# Side-chain swaps in a nanobody against a Panagrolaimus DUF4440 protein

A loop tryptophan stood out at the largely strand-built binding site of the target, a DUF4440 domain-containing protein from Panagrolaimus. All structures and binding effects described here were computed, not measured.

Target sequence: MKYFVAKDAKGLTSLYHPDAVLIHQGKWCVYGTDEILKKNEEIVNMTWDFDLEEVSTEGTGDGKFVIHKSNFTGKSDPNKKGWFAQIYMKGDDGKFLIVHDIFNM

Starting nanobody: QVQLQESGGGLVQAGGSLRLSCAASGRIPSIDTMGWYRQAPGKERELVATIDFDGDPNYADSVRGRFTIARDNAKNTVYLQMNSLNPEDTAVYYCNAEIQYGFMGYGYDYWGQGTQVTVSS

Co-folded model of the target and the binder:
Amino acid sequence: MKYFVAKDAKGLTSLYHPDAVLIHQGKWCVYGTDEILKKNEEIVNMTWDFDLEEVSTEGTGDGKFVIHKSNFTGKSDPNKKGWFAQIYMKGDDGKFLIVHDIFNM
Amino acid sequence: QVQLQESGGGLVQAGGSLRLSCAASGRIPSIDTMGWYRQAPGKERELVATIDFDGDPNYADSVRGRFTIARDNAKNTVYLQMNSLNPEDTAVYYCNAEIQYGFMGYGYDYWGQGTQVTVSS
């Protein structure tokens, strides 16, 4: 399994539905792409050094939703670890956008 | 789990044509980029062609004008039409899919098992 890192906050935010929520479990929650963009601008200005492990990617029977779950661990600090889980919803154009994104770290 | 299944490889005479197909199975979100890479014996794996979700292709110089990449987003399938084949195109061809999950800018690459293409002189 190989992974890559993007450093474009607007590009990262374009993955989200306009009504999406982004949740740092136990810390904060923001609603909508304007607030999510502000968080993504903070994120792309950081140096991230994680290994990722896909736990599952599964769709619902109606084909409208996909749930993705992954774990992550710091490459240089294995105590720096967490997970994220995302719900994607299929739009009218057939493209999936994130409607719910939660992580713990 | 995303799984990639290649088909369409085989043996062909120089100057001939082949069409490769690769379908991504599973109930998955949109695939950002699909593509083909190849590895000849004793060489490193190299890019052949990629195509993004909007259908914009990118080709290695060695295949530009001879190969055409296309994708069908409804079927999560990518195709590689290979024309004017020569023996230097002989390799195992691997399908690749990139899915951007957005977590801190990370995305995943998925790979197929490969399909052999052999071009005889």

Numbering runs sequentially along each chain rather than following an antibody scheme, and residues belong to the binder unless assigned to the target. The starting nanobody, which engaged mainly through CDR3 and CDR1, served as the first lead.

## P29I+Y101R+Y108Q

Pro29 in CDR1 rested on target Val66, Tyr88 and Phe96. In CDR3, Tyr101 lay against target His68, Phe84 and Tyr88, and Tyr108 hydrogen-bonded to target Glu54 and Ser70. The predicted effect on binding was neutral, and the current lead stayed.

The pose shifted. Ile29 kept proline's partners, Arg101 still reached target His68 and Phe84, and Gln108 lost the hydrogen bonds, suggesting that they were dispensable.

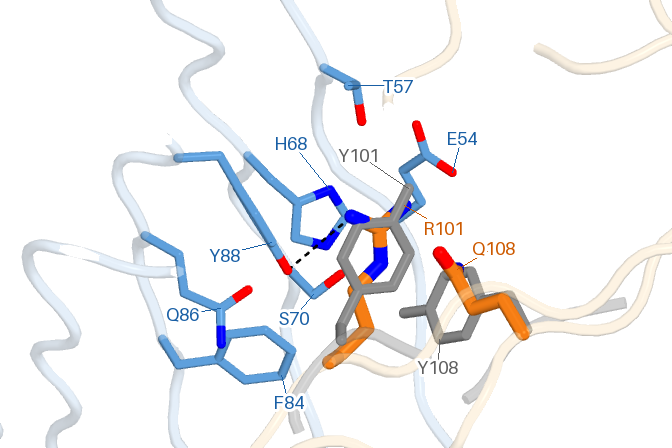
Y101R and Y108Q (old side chains gray, new orange) are shown with target Glu54, His68 and Phe84 (blue). The close-ups each come from a single predicted structure, whose polar contacts are dashed; the text follows the consensus of the predictions, so the two can differ.

## R27E+Y106L+Y108E

Arg27 in CDR1 touched target Gly59 and Thr60. In CDR3, Tyr106 contacted target Tyr3, Val5, Phe50 and Leu52, and Tyr108 met target Met1, Leu52, Glu54 and Ser70. Predicted binding improved, and this design became the current lead.

Leu106 settled among target Phe50, Leu52 and Phe72, a hydrophobic patch that plausibly suited leucine. Glu27 hydrogen-bonded to the target Gly59 backbone, while Glu108 sat near the like-charged target Glu54. No swap could be credited individually.

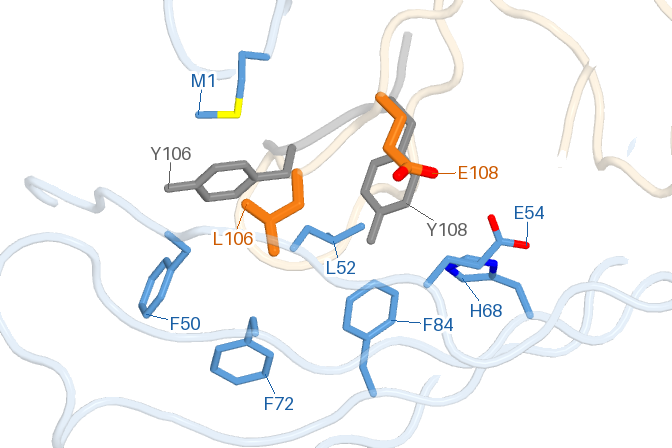
Y106L and Y108E are shown with target Phe50, Leu52, Glu54 and Phe72.

## P29T+S30Y+Y101L

Pro29 touched target Tyr88, Ser30 hydrogen-bonded to the target Phe96 backbone, and Tyr101 lay against target Leu52, His68 and Phe84. In this binder, the swaps greatly impaired predicted binding and were dropped.

Leu101 lost target Leu52 and Phe84, Tyr30 traded the hydrogen bond for packing, and Thr29 added target Val66. Either loss may have outweighed the gains.

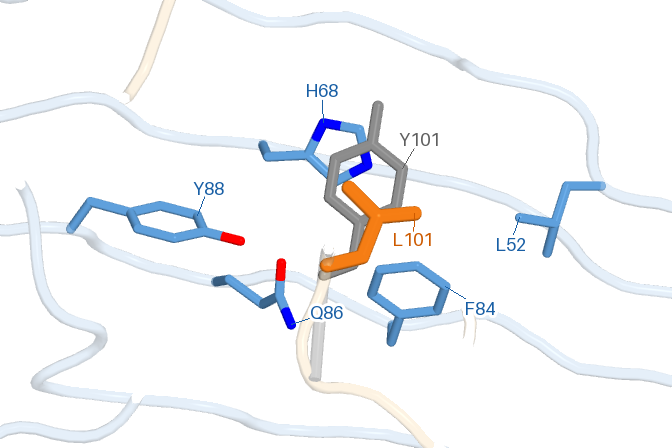
Y101L is shown with target Leu52, His68 and Phe84.

## M104I+G105I+E108Y

Within CDR3, Met104 contacted target Trp48, Phe50 and Met105, Gly105 only grazed the target, and Glu108 touched target Leu52. The current lead remained the better predicted binder.

Ile104 met target Trp48, Phe72 and Phe84, Ile105 reached target Val5, Ala6, Val44 and Trp48, and Tyr108 recovered its hydrogen bonds. These contacts did not explain the decline, although adjacent beta-branched residues may have strained the loop.

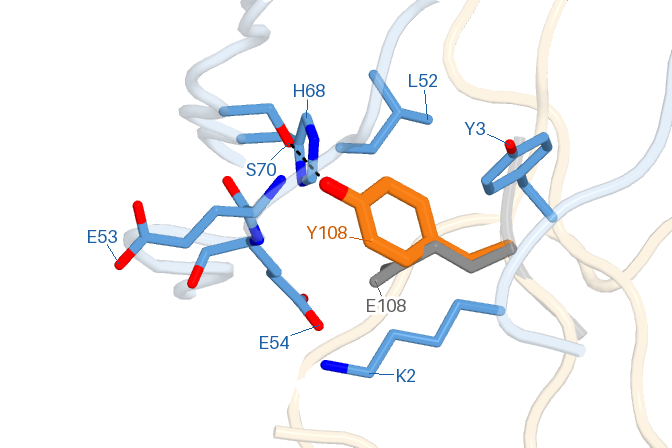
E108Y is shown with target Leu52, Glu54 and Ser70.

## Y101F+G102A+G105P

Tyr101 rested on target Leu52, His68 and Phe84, while Gly102 and Gly105 both skimmed the surface around target Leu12. With these swaps installed, the nanobody was a far inferior predicted binder and was set aside.

It could not be placed reliably on the target. Glycine permits backbone angles that alanine and especially proline resist, so CDR3 may have lost its shape.

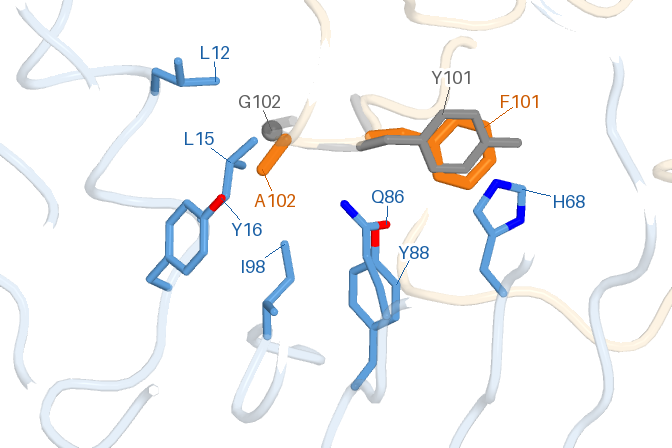
Y101F and G102A are shown with target Leu15, Tyr16 and His68.

## D32L+E98D+Y101W

Asp32 in CDR1 brushed target Leu15, Glu98 in CDR3 brushed target Met1 and Lys2, and Tyr101 contacted target Leu52, His68 and Phe84. The computed effect on binding was strongly detrimental, so the current lead stood.

Trp101 retained tyrosine's partners, Leu32 reached target Tyr3, and Asp98 stayed peripheral. The contacts offered no clear explanation.

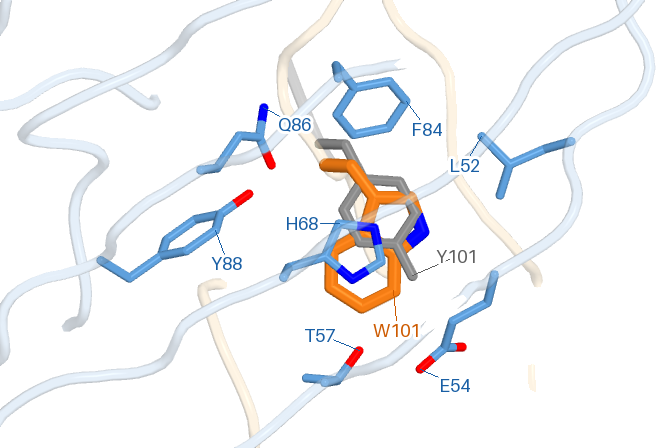
Y101W is shown with target Leu52, His68 and Phe84.

## T33R+F53D+G105S

Thr33 in CDR1 and Gly105 made only glancing contacts, whereas Phe53 in CDR2 leaned on target Lys95. Modelled binding deteriorated sharply, and the swaps were discarded.

Asp53 formed a salt bridge with target Lys95 and Ser105 touched target Leu12, but Arg33 found no stable partner and Ser30 lost its hydrogen bond. Pairing charges costs hydration, so the bridge may not have repaid the lost aromatic packing.

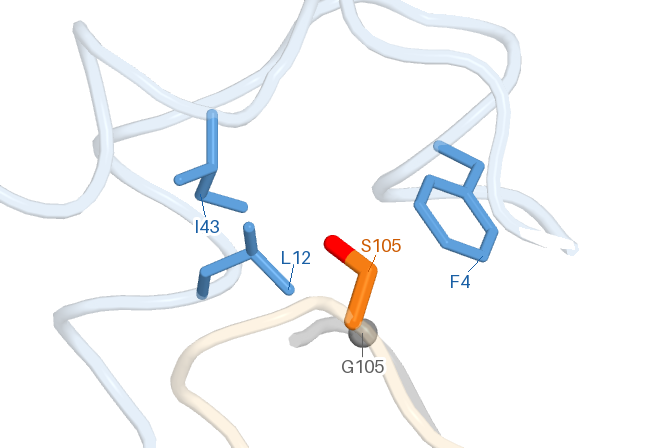
G105S is shown with target Phe4, Leu12 and Ile43.

## Q100G+Y101W+G105R

Gln100 in CDR3 touched target Leu15, Tyr101 met target Leu52, His68 and Phe84, and Gly105 grazed target Phe4 and its surroundings. Introduced together, the swaps severely impaired predicted binding and were not kept.

No dependable binding geometry emerged. A bulky, charged arginine among hydrophobic neighbors was one possible cause, and added flexibility at position 100 another.

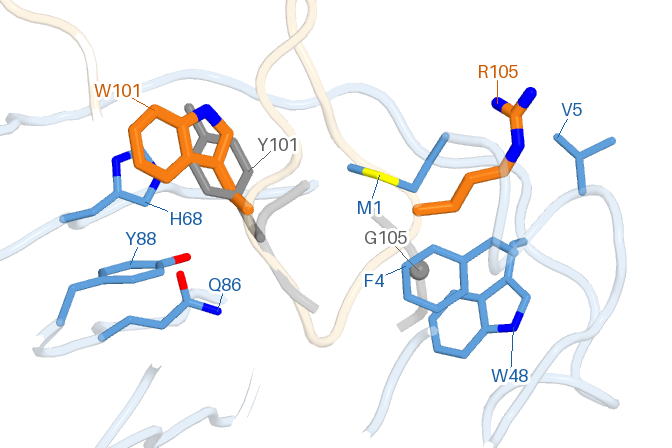
Y101W and G105R are shown with target Phe4, Trp48 and His68.

## P29Y+Q100M+G105F

Pro29 contacted target Tyr88, Gln100 contacted target Leu15, and Gly105 lay loosely near target Leu12 and Ile43. The current lead remained by far the better predicted binder.

All three replacements found packing partners, with Phe105 reaching target Ile43, Val44 and Trp48. However, Glu27 and Ser30 lost their hydrogen bonds to the target backbone, suggesting that the added bulk unseated CDR1.

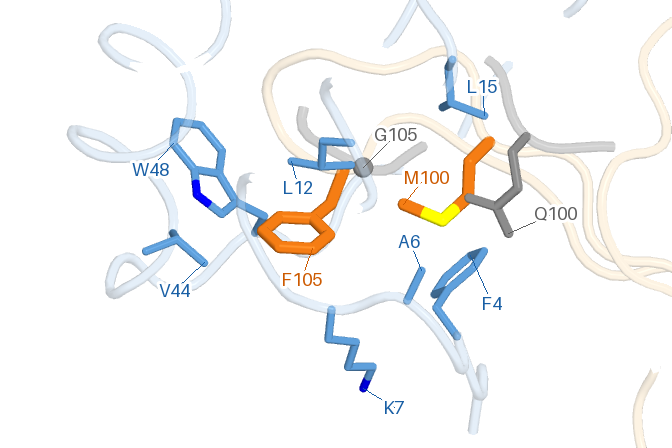
G105F and Q100M are shown with target Phe4, Leu12 and Trp48.

## D32S+G102K+F103L

Asp32 and Gly102 lightly touched target Leu15, and the binder's Phe103 rested on the target's own Phe103. With these swaps, the design was predicted to be a much inferior binder and was dropped.

Its placement was too uncertain for contacts to be read. Lysine may have lacked room where glycine had approached the target helix.

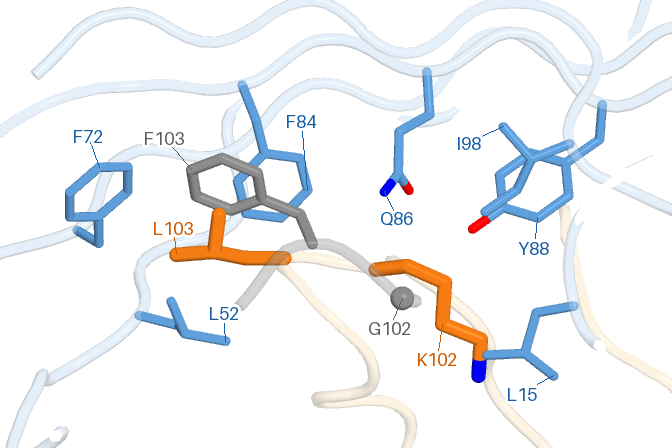
F103L and G102K are shown with target Leu15, Phe72 and Phe84.

## I28Y

Ile28 in CDR1 made marginal contact with target Thr57 and Val66. The predicted effect of this single swap on binding was favorable, and it entered the current lead.

Tyr28 was equally marginal, but neighboring Glu27 now packed against target Thr57. The benefit may therefore have been indirect, arising from the conformation of CDR1.

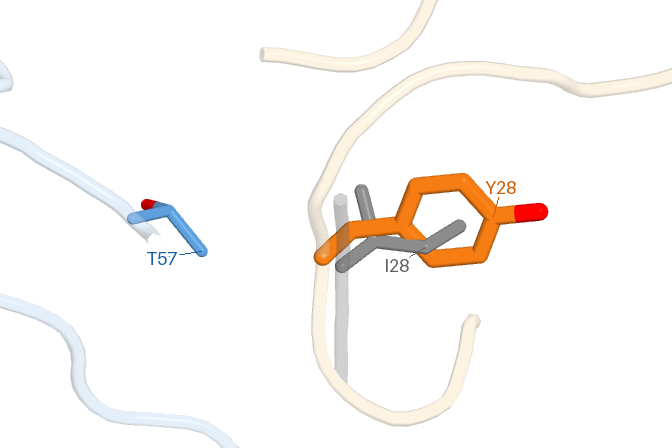
I28Y is shown with target Thr57.

## D32K+G102S+L106Y

Asp32 and Gly102 skimmed target Leu15, while Leu106 sat among target Phe50, Leu52, Phe72 and Phe84. Predicted binding deteriorated greatly against the current lead, which was retained.

Ser102 hydrogen-bonded to target Tyr16, but the binder's Phe103 backbone lost its bond to that residue. Tyr106 gave up target Phe72 and Phe84, and Lys32 had no lasting partner. The new polar contacts may have come at the expense of CDR3's hydrophobic fit.

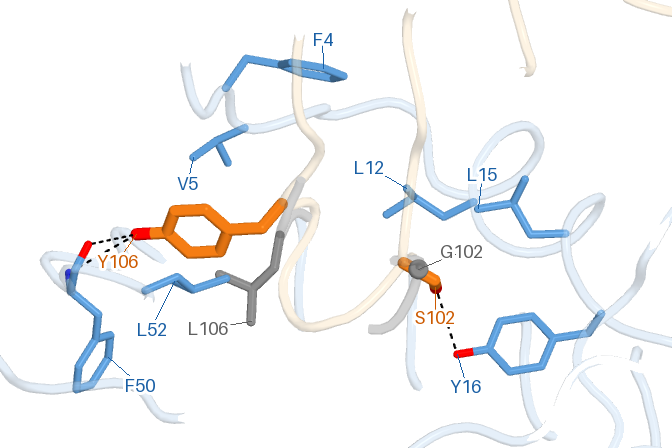
L106Y and G102S are shown with target Tyr16, Phe50 and Leu52.

## E27Y+S30Y+Y101L

Glu27 and Ser30 hydrogen-bonded to the target backbone at Gly59 and Phe96, respectively, and Tyr101 contacted target Leu52, His68 and Phe84. Once introduced, the swaps greatly weakened modelled binding and were abandoned.

Tyr27 and Tyr30 packed without those bonds, and Leu101 again lost target Leu52 and Phe84. The recurrence cast suspicion on S30Y and Y101L without separating them.

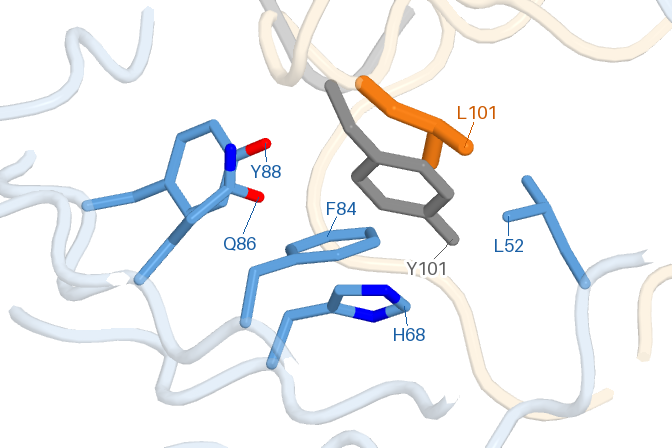
Y101L is shown with target His68, Phe84 and Tyr88.

## G105L

Gly105 grazed target Met1, Phe4, Leu12 and Ile43. The current lead was predicted to bind better than this variant and stayed in place.

Leu105 packed against target Leu12 and Trp48, but the binder's Phe103 backbone lost its hydrogen bond to target Tyr16. This isolated swap gave the clearest sign that glycine's small size or backbone freedom mattered more than extra packing.

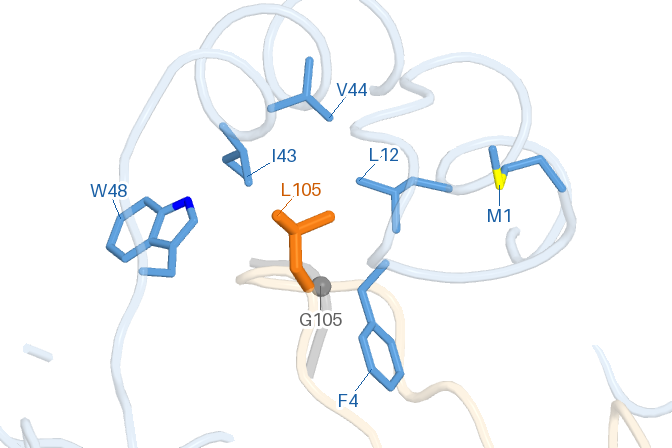
G105L is shown with target Leu12, Ile43 and Trp48.

## Y28F+E98S+F103L

Tyr28 and Glu98 were peripheral, while the binder's Phe103 contacted target Tyr16, Leu22 and Phe103. With these swaps installed, the nanobody was a roughly equivalent predicted binder, and the current lead was kept.

Leu103 packed against target Phe84 and Phe103, Phe28 remained marginal, and Ser98 had no consistent partner. Position 103 apparently accepted another hydrophobic residue, and the Tyr28 hydroxyl seemed unnecessary.

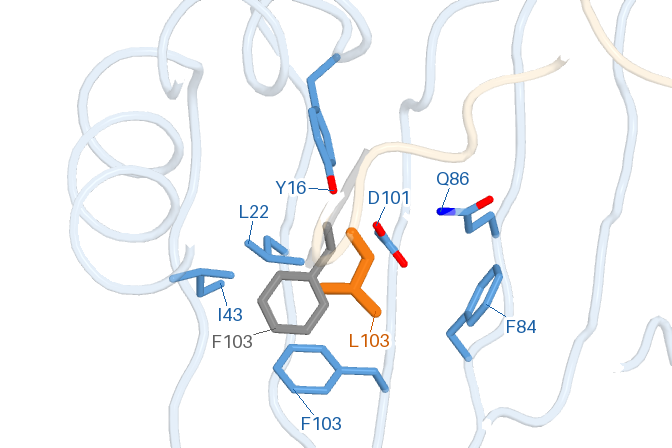
F103L is shown with target Tyr16, Phe84 and Phe103.

## E27K+P29A+Y101W

Glu27 engaged target Thr57 and Gly59, Pro29 touched target Val66 and Tyr88, and Tyr101 met target Leu52, His68 and Phe84. The expected effect on binding was detrimental, and the swaps were not carried forward.

Lys27 exchanged the bond to the target backbone for a salt bridge with target Glu58, Ala29 added target Phe96, and Trp101 traded target Leu52 for target Tyr88. These mixed changes identified no single cause.

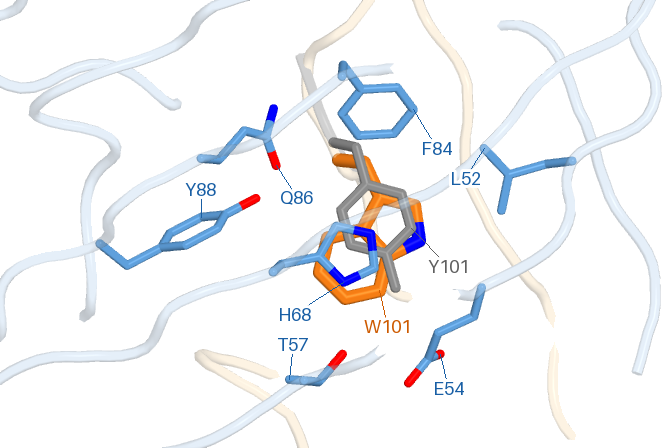
Y101W is shown with target Leu52, His68 and Tyr88.

## S30E+D32Q+D109W

Ser30 hydrogen-bonded to the target Phe96 backbone, Asp32 brushed target Leu15, and Asp109 in CDR3 had no stable contact. This design outperformed the current lead in predicted binding and replaced it.

Glu30 preserved the hydrogen bond, and Gln32 packed against target Leu15. Trp109 covered target Met1 and Phe4 and paired its backbone with target Lys2, while Gly105 regained backbone pairing with target Ala6. A closer fit along the target's N-terminal segment probably helped, although no swap was tested alone.

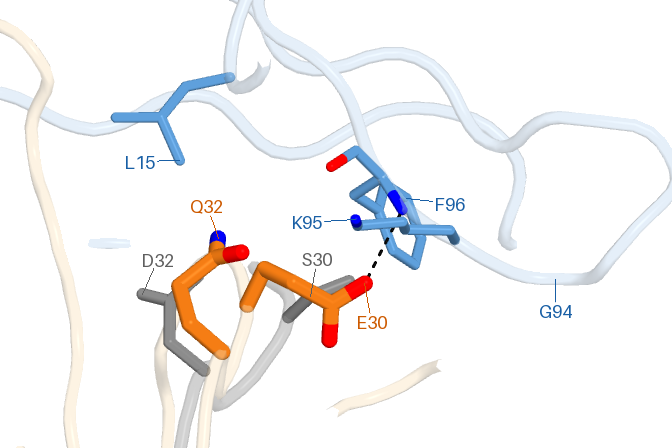
S30E and D32Q are shown with target Leu15, Lys95 and Phe96.

## R27E+I28Y+S30E+D32Q+Y106L+Y108E+D109W

The best design overall carried these accumulated swaps and was predicted to bind far better than the starting nanobody.

Final sequence: QVQLQESGGGLVQAGGSLRLSCAASGEYPEIQTMGWYRQAPGKERELVATIDFDGDPNYADSVRGRFTIARDNAKNTVYLQMNSLNPEDTAVYYCNAEIQYGFMGLGEWYWGQGTQVTVSS

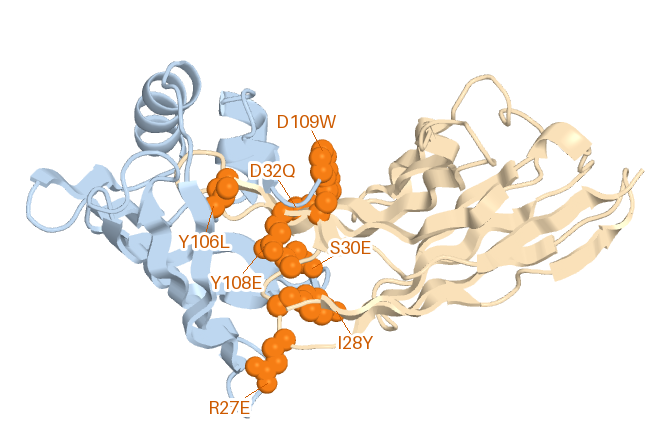
The final complex is shown with the target pale blue, the binder pale orange and the changed side chains as orange spheres.

## What the target wanted from a binder

The predictions favored a CDR3 combining hydrophobic packing with backbone pairing. Tyr101 covered target Leu52, His68 and Phe84, Phe103 met the target's phenylalanine cluster, Met104 lay against target Trp48, and Leu106 touched target Leu52. Gly105, Gly107 and Trp109 paired with the target's N-terminal backbone, with the tryptophan adding aromatic packing. Leucine at 103 and arginine at 101 were tolerated in combinations.

In CDR1, the predictions favored an aromatic residue at 28, a polar residue at 30 able to bond to the target Phe96 backbone and, less certainly, glutamate at 27 and glutamine at 32. Phe53 supplied CDR2's packing against target Lys95.

They disfavored every design that replaced Gly102 or Gly105, or placed leucine, phenylalanine or tryptophan at 101, although among these only G105L was isolated. Extra packing and new salt bridges did not reliably improve predicted binding, particularly when existing hydrogen bonds were lost.